# Minibinder design against a bacterial CHC2-type zinc finger domain-containing protein

Target sequence: MARIPKDIIERVMDTADIVDVVSQYVDLKQRGPDFFGLCPFHSEKTPSFSVAPGKQIYYCFGCHSGGNVFSFFNGLSKNPFS

Starting binder: QKRIRRRFRRKIRKYRELIRSLRRFARENNNEEAEEIVDQAELIAKEMAKSSGDREPVMPLTYRFFYILIRLLMEQKKQ

Folding the sequences together gives this model.
Amino acid sequence: MARIPKDIIERVMDTADIVDVVSQYVDLKQRGPDFFGLCPFHSEKTPSFSVAPGKQIYYCFGCHSGGNVFSFFNGLSKNPFS
Amino acid sequence: QKRIRRRFRRKIRKYRELIRSLRRFARENNNEEAEEIVDQAELIAKEMAKSSGDREPVMPLTYRFFYILIRLLMEQKKQ
Repeated sequence: MARIPKDIIERVMDTADIVDVVSQYVDLKQRGPDFFGLCPFHSEKTPSFSVAPGKQIYYCFGCHSGGNVFSFFNGLSKNPFS
Repeated sequence: QKRIRRRFRRKIRKYRELIRSLRRFARENNNEEAEEIVDQAELIAKEMAKSSGDREPVMPLTYRFFYILIRLLMEQKKQ
């Protein structure tokens, strides 16, 4: 079975806006150029989950999870909120 | 308001281009499961195109669109 071409994978990543995607799962509040909310990957009461639209990445200051939109979906595979 | 609608239409055009690329790949590899997922993504994109671009009604559709496409990519990588 042929692999999906790297350029198609990159186009999916470049086309997805991480803020749009994450907003469905996390209540994001804008703080300057970035967005913050409660991390979906660990339990916390203080918002430490950040999303940077300029870099199209997320990072949690509490549990140190981080990555792009692909990483976000992979991290949600256990608990999709469905 | 005009700028928001223009950005939204531009996003939809990019989603449709992505669908075409993935459909071509699925057909060239005779991958019926991938083509079915691409068909679902196309239906979601058509529903988004009916919207005025307001974020709240479109947000669940945007999530579902990328969820099914990214799941497809993740499953193909595991092969």

All structures and binding outcomes here are computed predictions, and none has been tested by experiment.

1. The first mutant made Y63N, L73Y and M74W in the binder's third helix. Y63 had rested on target V21, Q24, Y25 and F73, hydrogen bonding to Y25. L73 had met target I4, I9 and V12, and M74 target F70 and N74. The changes were expected to lower affinity, so the starting binder remained the current lead. The mutant could not be placed reliably. Two bulky rings may have crowded the hydrophobic surface, though no change was tested alone.

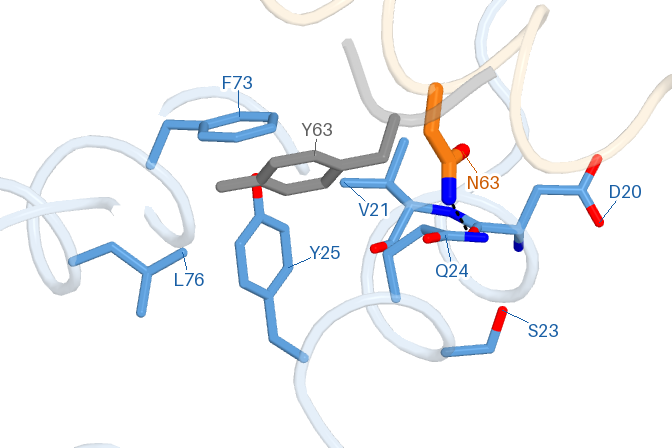
Y63N, with the old side chain in gray, the new one in orange and target residues, including V21, Q24, Y25 and F73, in blue. Only one of the repeated predictions is pictured each time, with dashes for its possible hydrogen bonds; the description keeps to bonds found in a majority of the models.

2. Y63G, Y67I and R71Q were made together. Besides the contacts of Y63, Y67 had leaned on target F73 and R71 had grazed target S77. Under these changes predicted affinity moved upward, and the mutant became the current lead. I67 covered target Q24, Y25 and F73, while G63 and Q71 made only glancing contact. Binder T62 reached target D20, but K11 lost its salt bridge to that residue and M59 loosened from target S23. Removing the ring at 63 may have let I67 take over part of its patch, although the credit belongs to the set.

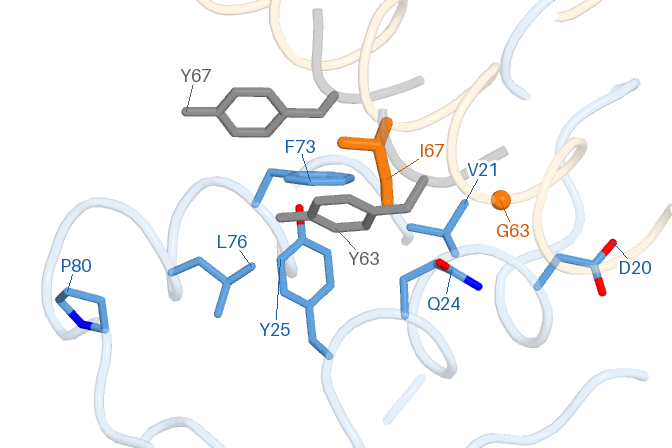
Y63G and Y67I near target D20, V21, Q24, Y25 and F73.

3. Next came F66M, Q71K and L72I. F66 had lain against target T15 and A16, Q71 had brushed target Y25 and F73, and L72 had skimmed target I4. In silico, the combination lowered affinity and was dropped. No dependable complex emerged. F66 had the firmest contacts, so trading its flat ring for a flexible chain was a plausible cause.

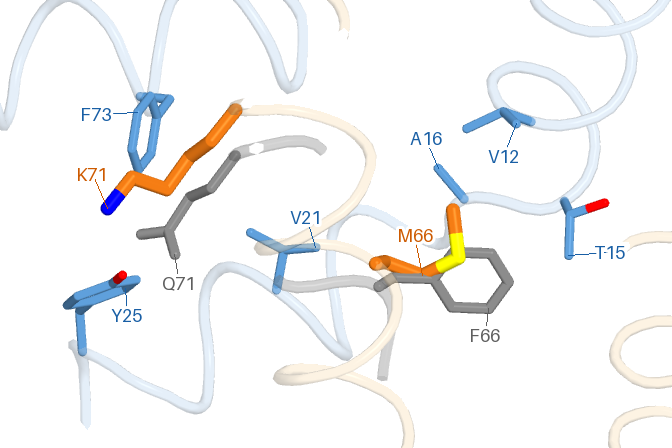
F66M and Q71K with target V12, T15, A16, Y25 and F73.

4. This mutant combined E17K, R64I and I70V. The backbone of E17 had hydrogen bonded to target R11, R64 had just reached target Q24, and I70 had sat against target V69, F70 and F73. The changes were predicted to strongly disfavor complex formation, and the current lead stood. The binding mode was unresolved. Valine may have underfilled the hydrophobic patch, and lysine may have brought unwelcome positive charge near R11.

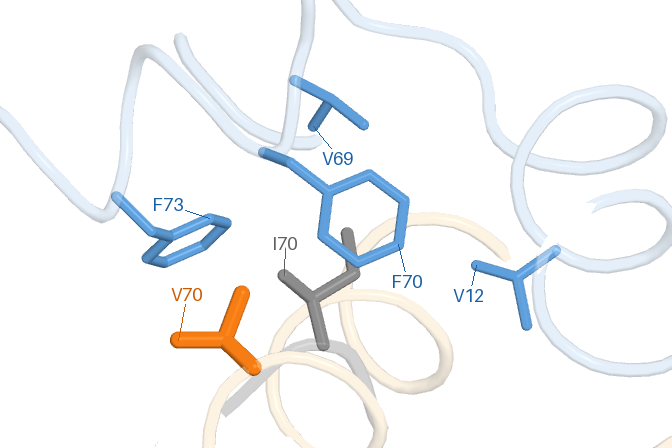
I70V, laid onto the earlier design's pose, with target V12, V69, F70 and F73.

5. L18W and F25Q changed the binder's first helix. L18 had contacted target R11 and T15, and F25 had covered the target's N-terminal loop at A2, R3, I4 and P5. The pair was expected to lower affinity sharply and was not kept. With no trustworthy pose, the cause was open: tryptophan may have been too large, and polar glutamine was probably a poor substitute for a ring against I4 and P5.

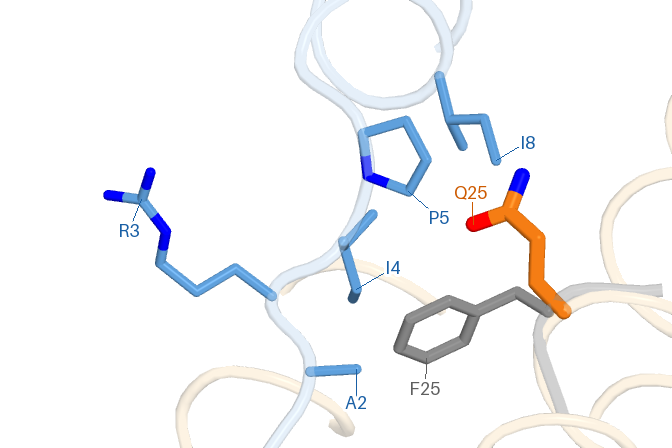
F25Q, laid onto the earlier design's pose, with target A2, R3, I4, P5 and I8.

6. I67L was tested alone, at the residue that covered target Q24, Y25 and F73. Under this change predicted affinity moved downward, and I67 stayed. The model did not settle on a pose. Leucine matches isoleucine in size and hydrophobicity but branches one carbon farther from the backbone, so shape probably mattered here.

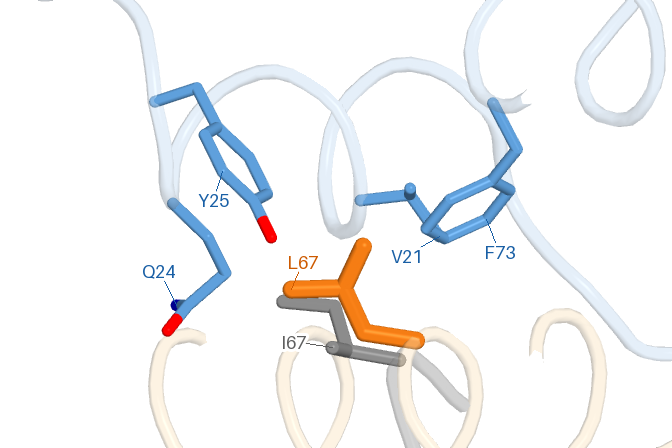
I67L with target V21, Q24, Y25 and F73.

7. L18R, R64L and F66W followed. L18 had met target R11 and T15, R64 had grazed target Q24, and F66 had rested on target T15 and A16. In silico, the set lowered affinity substantially, leaving the current lead in place. Its placement was uncertain. Arginine at 18 could have repelled target R11, and tryptophan may have overfilled the space at 66.

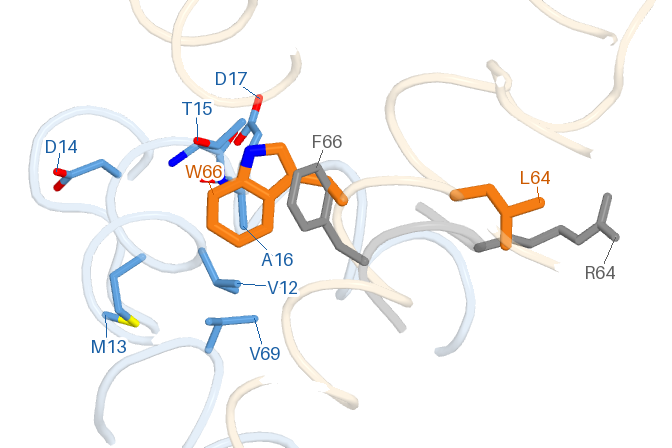
F66W and R64L, laid onto the earlier design's pose, near target V12, T15, A16 and D17.

8. F25L, on its own, replaced the ring lying across target A2, R3, I4 and P5. It was predicted to strongly disfavor complex formation and was discarded. No reliable pose was found. Since leucine is also hydrophobic, the loop seemed to need the breadth or flatness of phenylalanine as well.

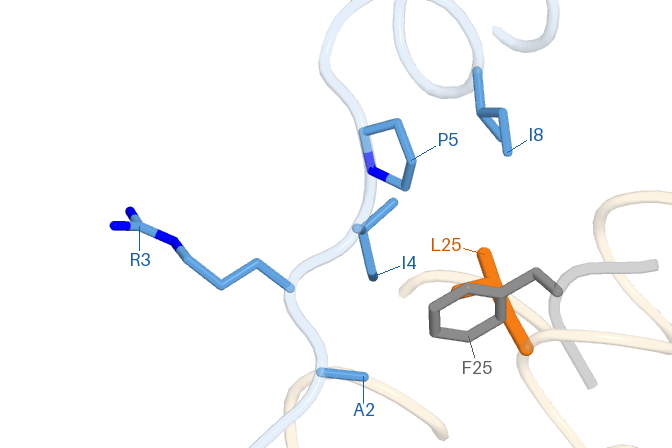
F25L with target A2, R3, I4, P5 and I8.

9. This mutant carried M48V, F66I and I67L. M48, in the second helix, had no consistent contact with the target. F66 had touched target T15 and A16, and I67 target Q24, Y25 and F73. The changes were expected to lower affinity greatly and were not adopted. The complex was poorly defined. The loss exceeded that of I67L alone, suggesting an added cost from F66I, M48V or both.

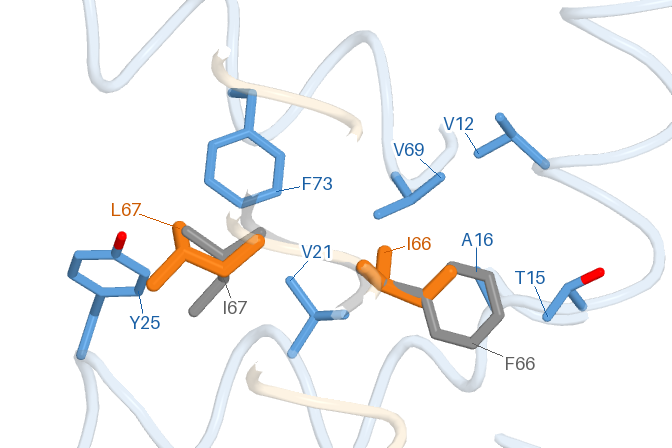
I67L and F66I with target V12, T15, A16, V21, Y25 and F73.

10. F25V, I67Y and I70L altered the residues facing the target's N-terminal loop, its Q24, Y25 and F73 patch, and its V69, F70 and F73 patch, respectively. Under these changes predicted affinity moved far downward, and the current lead was retained. Again the pose was indeterminate. Given the result for F25L, the still smaller valine could have sufficed to explain the loss, so little was learned about the other changes.

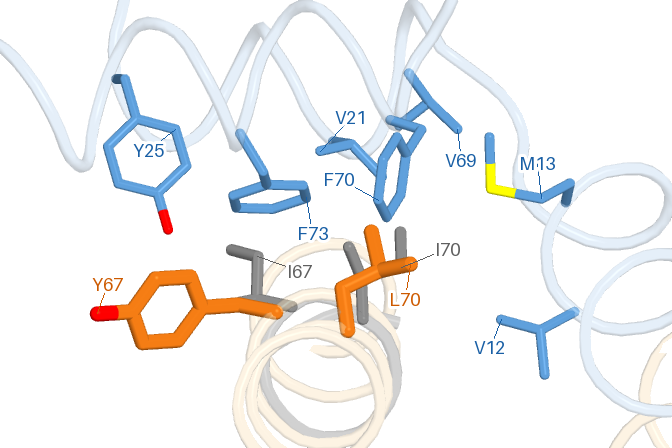
I67Y and I70L with target V21, Y25, V69, F70 and F73.

11. M59K changed a residue that had made only light contact with target D20, S23 and Q24. In silico, it raised affinity, and this mutant became the current lead. K59 lay against target D20, and binder L22 gained contact with target I4. Positive charge beside the aspartate was the likely benefit, perhaps making up for the earlier loss of the salt bridge from binder K11.

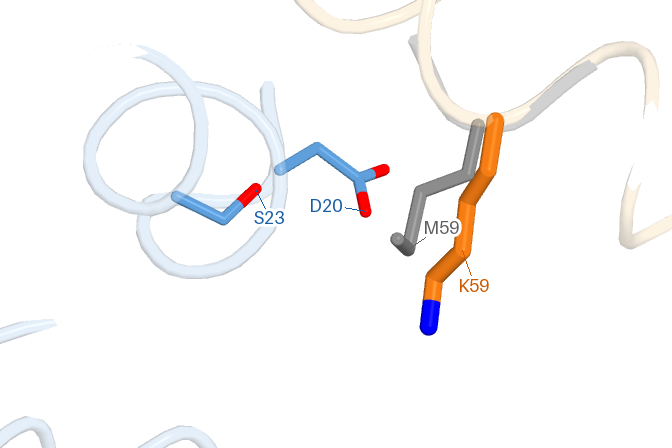
M59K with target D20 and S23.

12. F66Y, Q71Y and Q76N were combined. In the current lead, F66 contacted target V12, T15 and A16, Q71 target F73, and Q76 target I4. The set was predicted to disfavor complex formation and was set aside. Y66 kept the old contacts and added hydrogen bonds to T15, and Y71 stayed on F73. N76 met target M1, R3 and I4 and hydrogen bonded to the backbone of A2 and I4. Binder N31 and L69 gained contacts too, but Y15 and L18 both left target T15. That loss, or the cost of taking polar groups out of water, may have outweighed the new bonds.

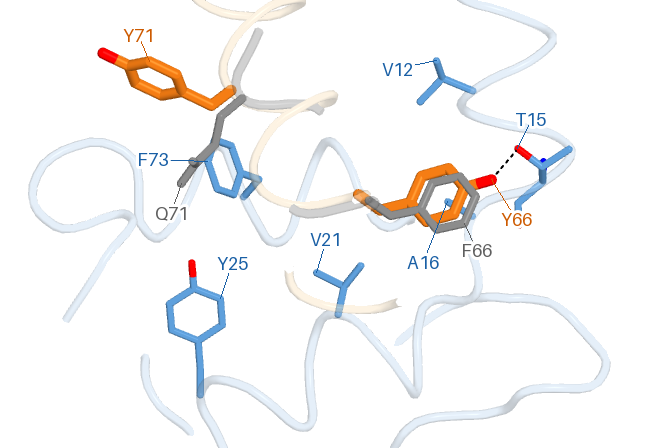
F66Y and Q71Y with target V12, T15, A16, Y25 and F73.

13. F25L returned with G63S and I67T. F25 had covered the target's N-terminal loop, G63 had skimmed target D20, V21 and Q24, and I67 had met target Q24, Y25 and F73. The changes were expected to lower affinity steeply and were not carried forward. No credible pose resulted. F25L was the obvious suspect, though polar threonine may also have suited the aromatic patch poorly.

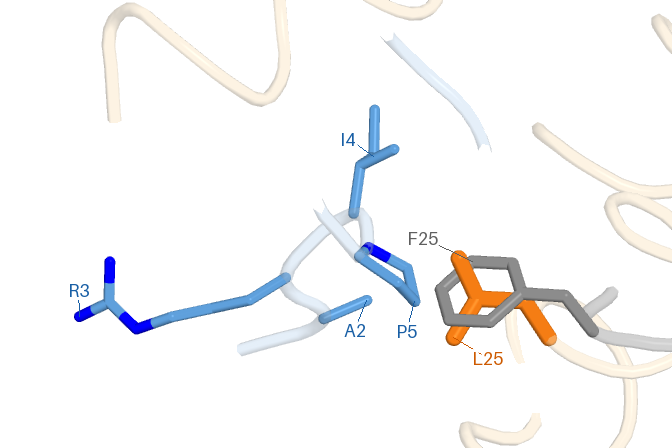
F25L against target A2, R3, I4 and P5.

14. S21D and L73I were paired. S21 had touched target I8 and hydrogen bonded to target R11, while L73 had sat among target I4, I9, V12 and F70. Under these changes predicted affinity moved upward, making this the current lead. D21 kept the I8 contact and formed a salt bridge with R11, and I73 kept the same partners as leucine. Binder L69 gained target V12, while L18 eased off target T15 and K59 packed less closely on target D20. The charge pair was the most evident explanation, but a better fit of isoleucine could also have contributed.

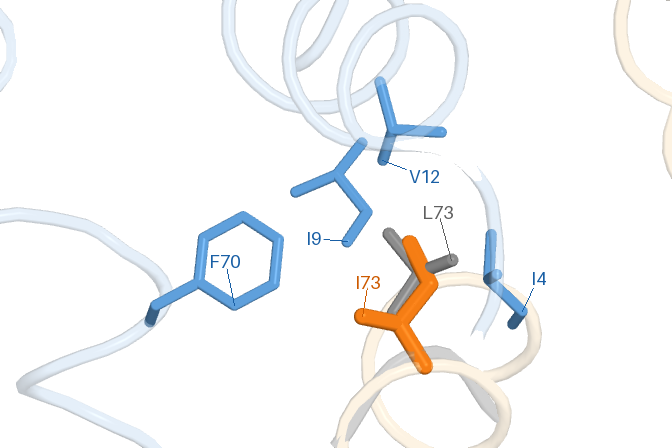
L73I among target I4, I9, V12 and F70.

15. F66I was made alone, replacing the ring on target V12, T15 and A16. In silico, it lowered affinity markedly, so F66 stayed. I66 kept T15 and A16 but exchanged V12 for target V21. Binder F25 and N31 gained target M1, and T62 hydrogen bonded to target D20. These gains evidently did not compensate for the ring, whose reach and flat face probably suited this site better.

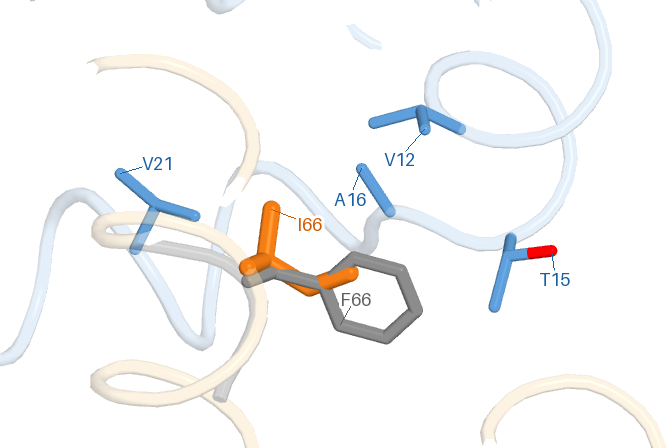
F66I with target V12, T15, A16 and V21.

16. E32K and T62S accompanied F66I. E32 had no steady partner on the target, T62 had brushed target D20, and F66 had covered target V12, T15 and A16. The set was predicted to disfavor complex formation, and the current lead held. K32 and S62 changed little, and I66 again traded V12 for V21. Binder I67 gained target V21, while D21 lost target I8. The missing ring was the likely cause, but the contacts did not explain why the penalty was milder than for F66I alone.

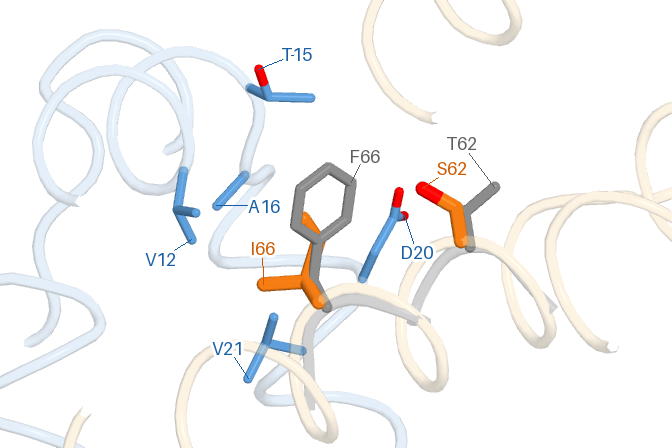
F66I and T62S with target V12, T15, A16, D20 and V21.

17. F66I was next paired with M74I. F66 had the same partners as before, and M74 had spanned target F70, F73 and N74. The pair was expected to lower affinity severely and was rejected. I66 again shifted from V12 to V21, and I74 no longer reached N74. Binder T62 hydrogen bonded to target D20, and I67 gained target V21. The result resembled F66I alone, pointing to position 66.

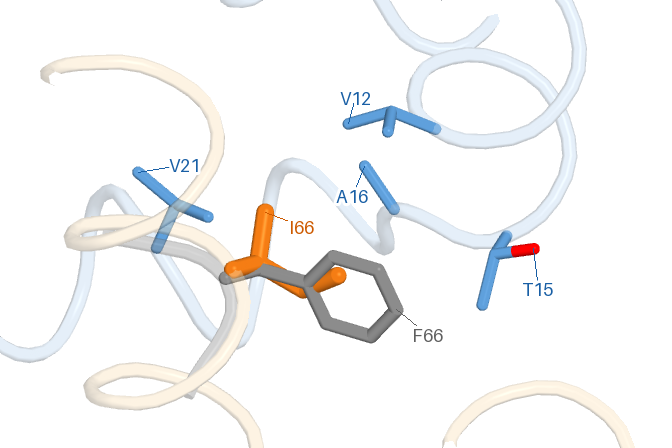
F66I beside target V12, T15, A16 and V21.

18. P60R was combined with M74I. P60 had only grazed target Q24, whereas M74 had contacted target F70, F73 and N74. Under these changes predicted affinity hardly moved, and the current lead was kept. R60 stayed peripheral, I74 held both phenylalanines but lost N74, and binder R20 came near the like-charged target R11. Unless opposing effects canceled, the N74 contact seemed dispensable.

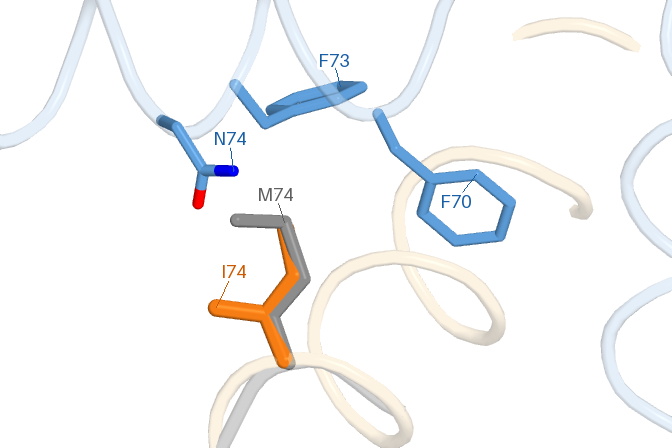
M74I with target F70, F73 and N74.

The best design overall was mutant 14, carrying S21D, M59K, Y63G, Y67I, R71Q and L73I. It had a confidently modelled interface and was predicted to bind far better than the starting binder.

Final binder: QKRIRRRFRRKIRKYRELIRDLRRFARENNNEEAEEIVDQAELIAKEMAKSSGDREPVKPLTGRFFIILIQLIMEQKKQ

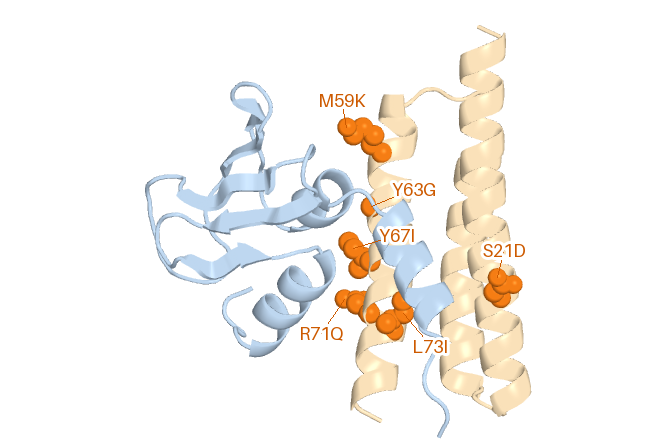
The final complex, with the target in pale blue, the binder in pale orange and side chains that differ from the start as orange spheres.

The predictions favored a hydrophobic interface carried by the binder's first and third helices. The clearest preferences, each backed by a single change, were phenylalanine at 25 over target A2 to P5, phenylalanine at 66 on target V12, T15 and A16, and isoleucine at 67 against target Q24, Y25 and F73, in a design with glycine at 63. Binder L18, L22, L69, I70 and I73 covered target I4, I8, I9, V12, V69, F70 and F73, though their individual roles were not isolated. Position 74 appeared to accept methionine or isoleucine.

The predictions also favored complementary charges beside this core. In the final model, binder K59 formed a salt bridge with target D20, and binder D21 with target R11, the evidence being more direct for K59. They argued against aliphatic replacements for either phenylalanine and against leucine at 67. More tentatively, since these came only in combination, they disfavored bulky rings at 18, 73 and 74, positive charge at 17 or 18 near target R11, and extra hydrogen bonds gained at the expense of existing packing.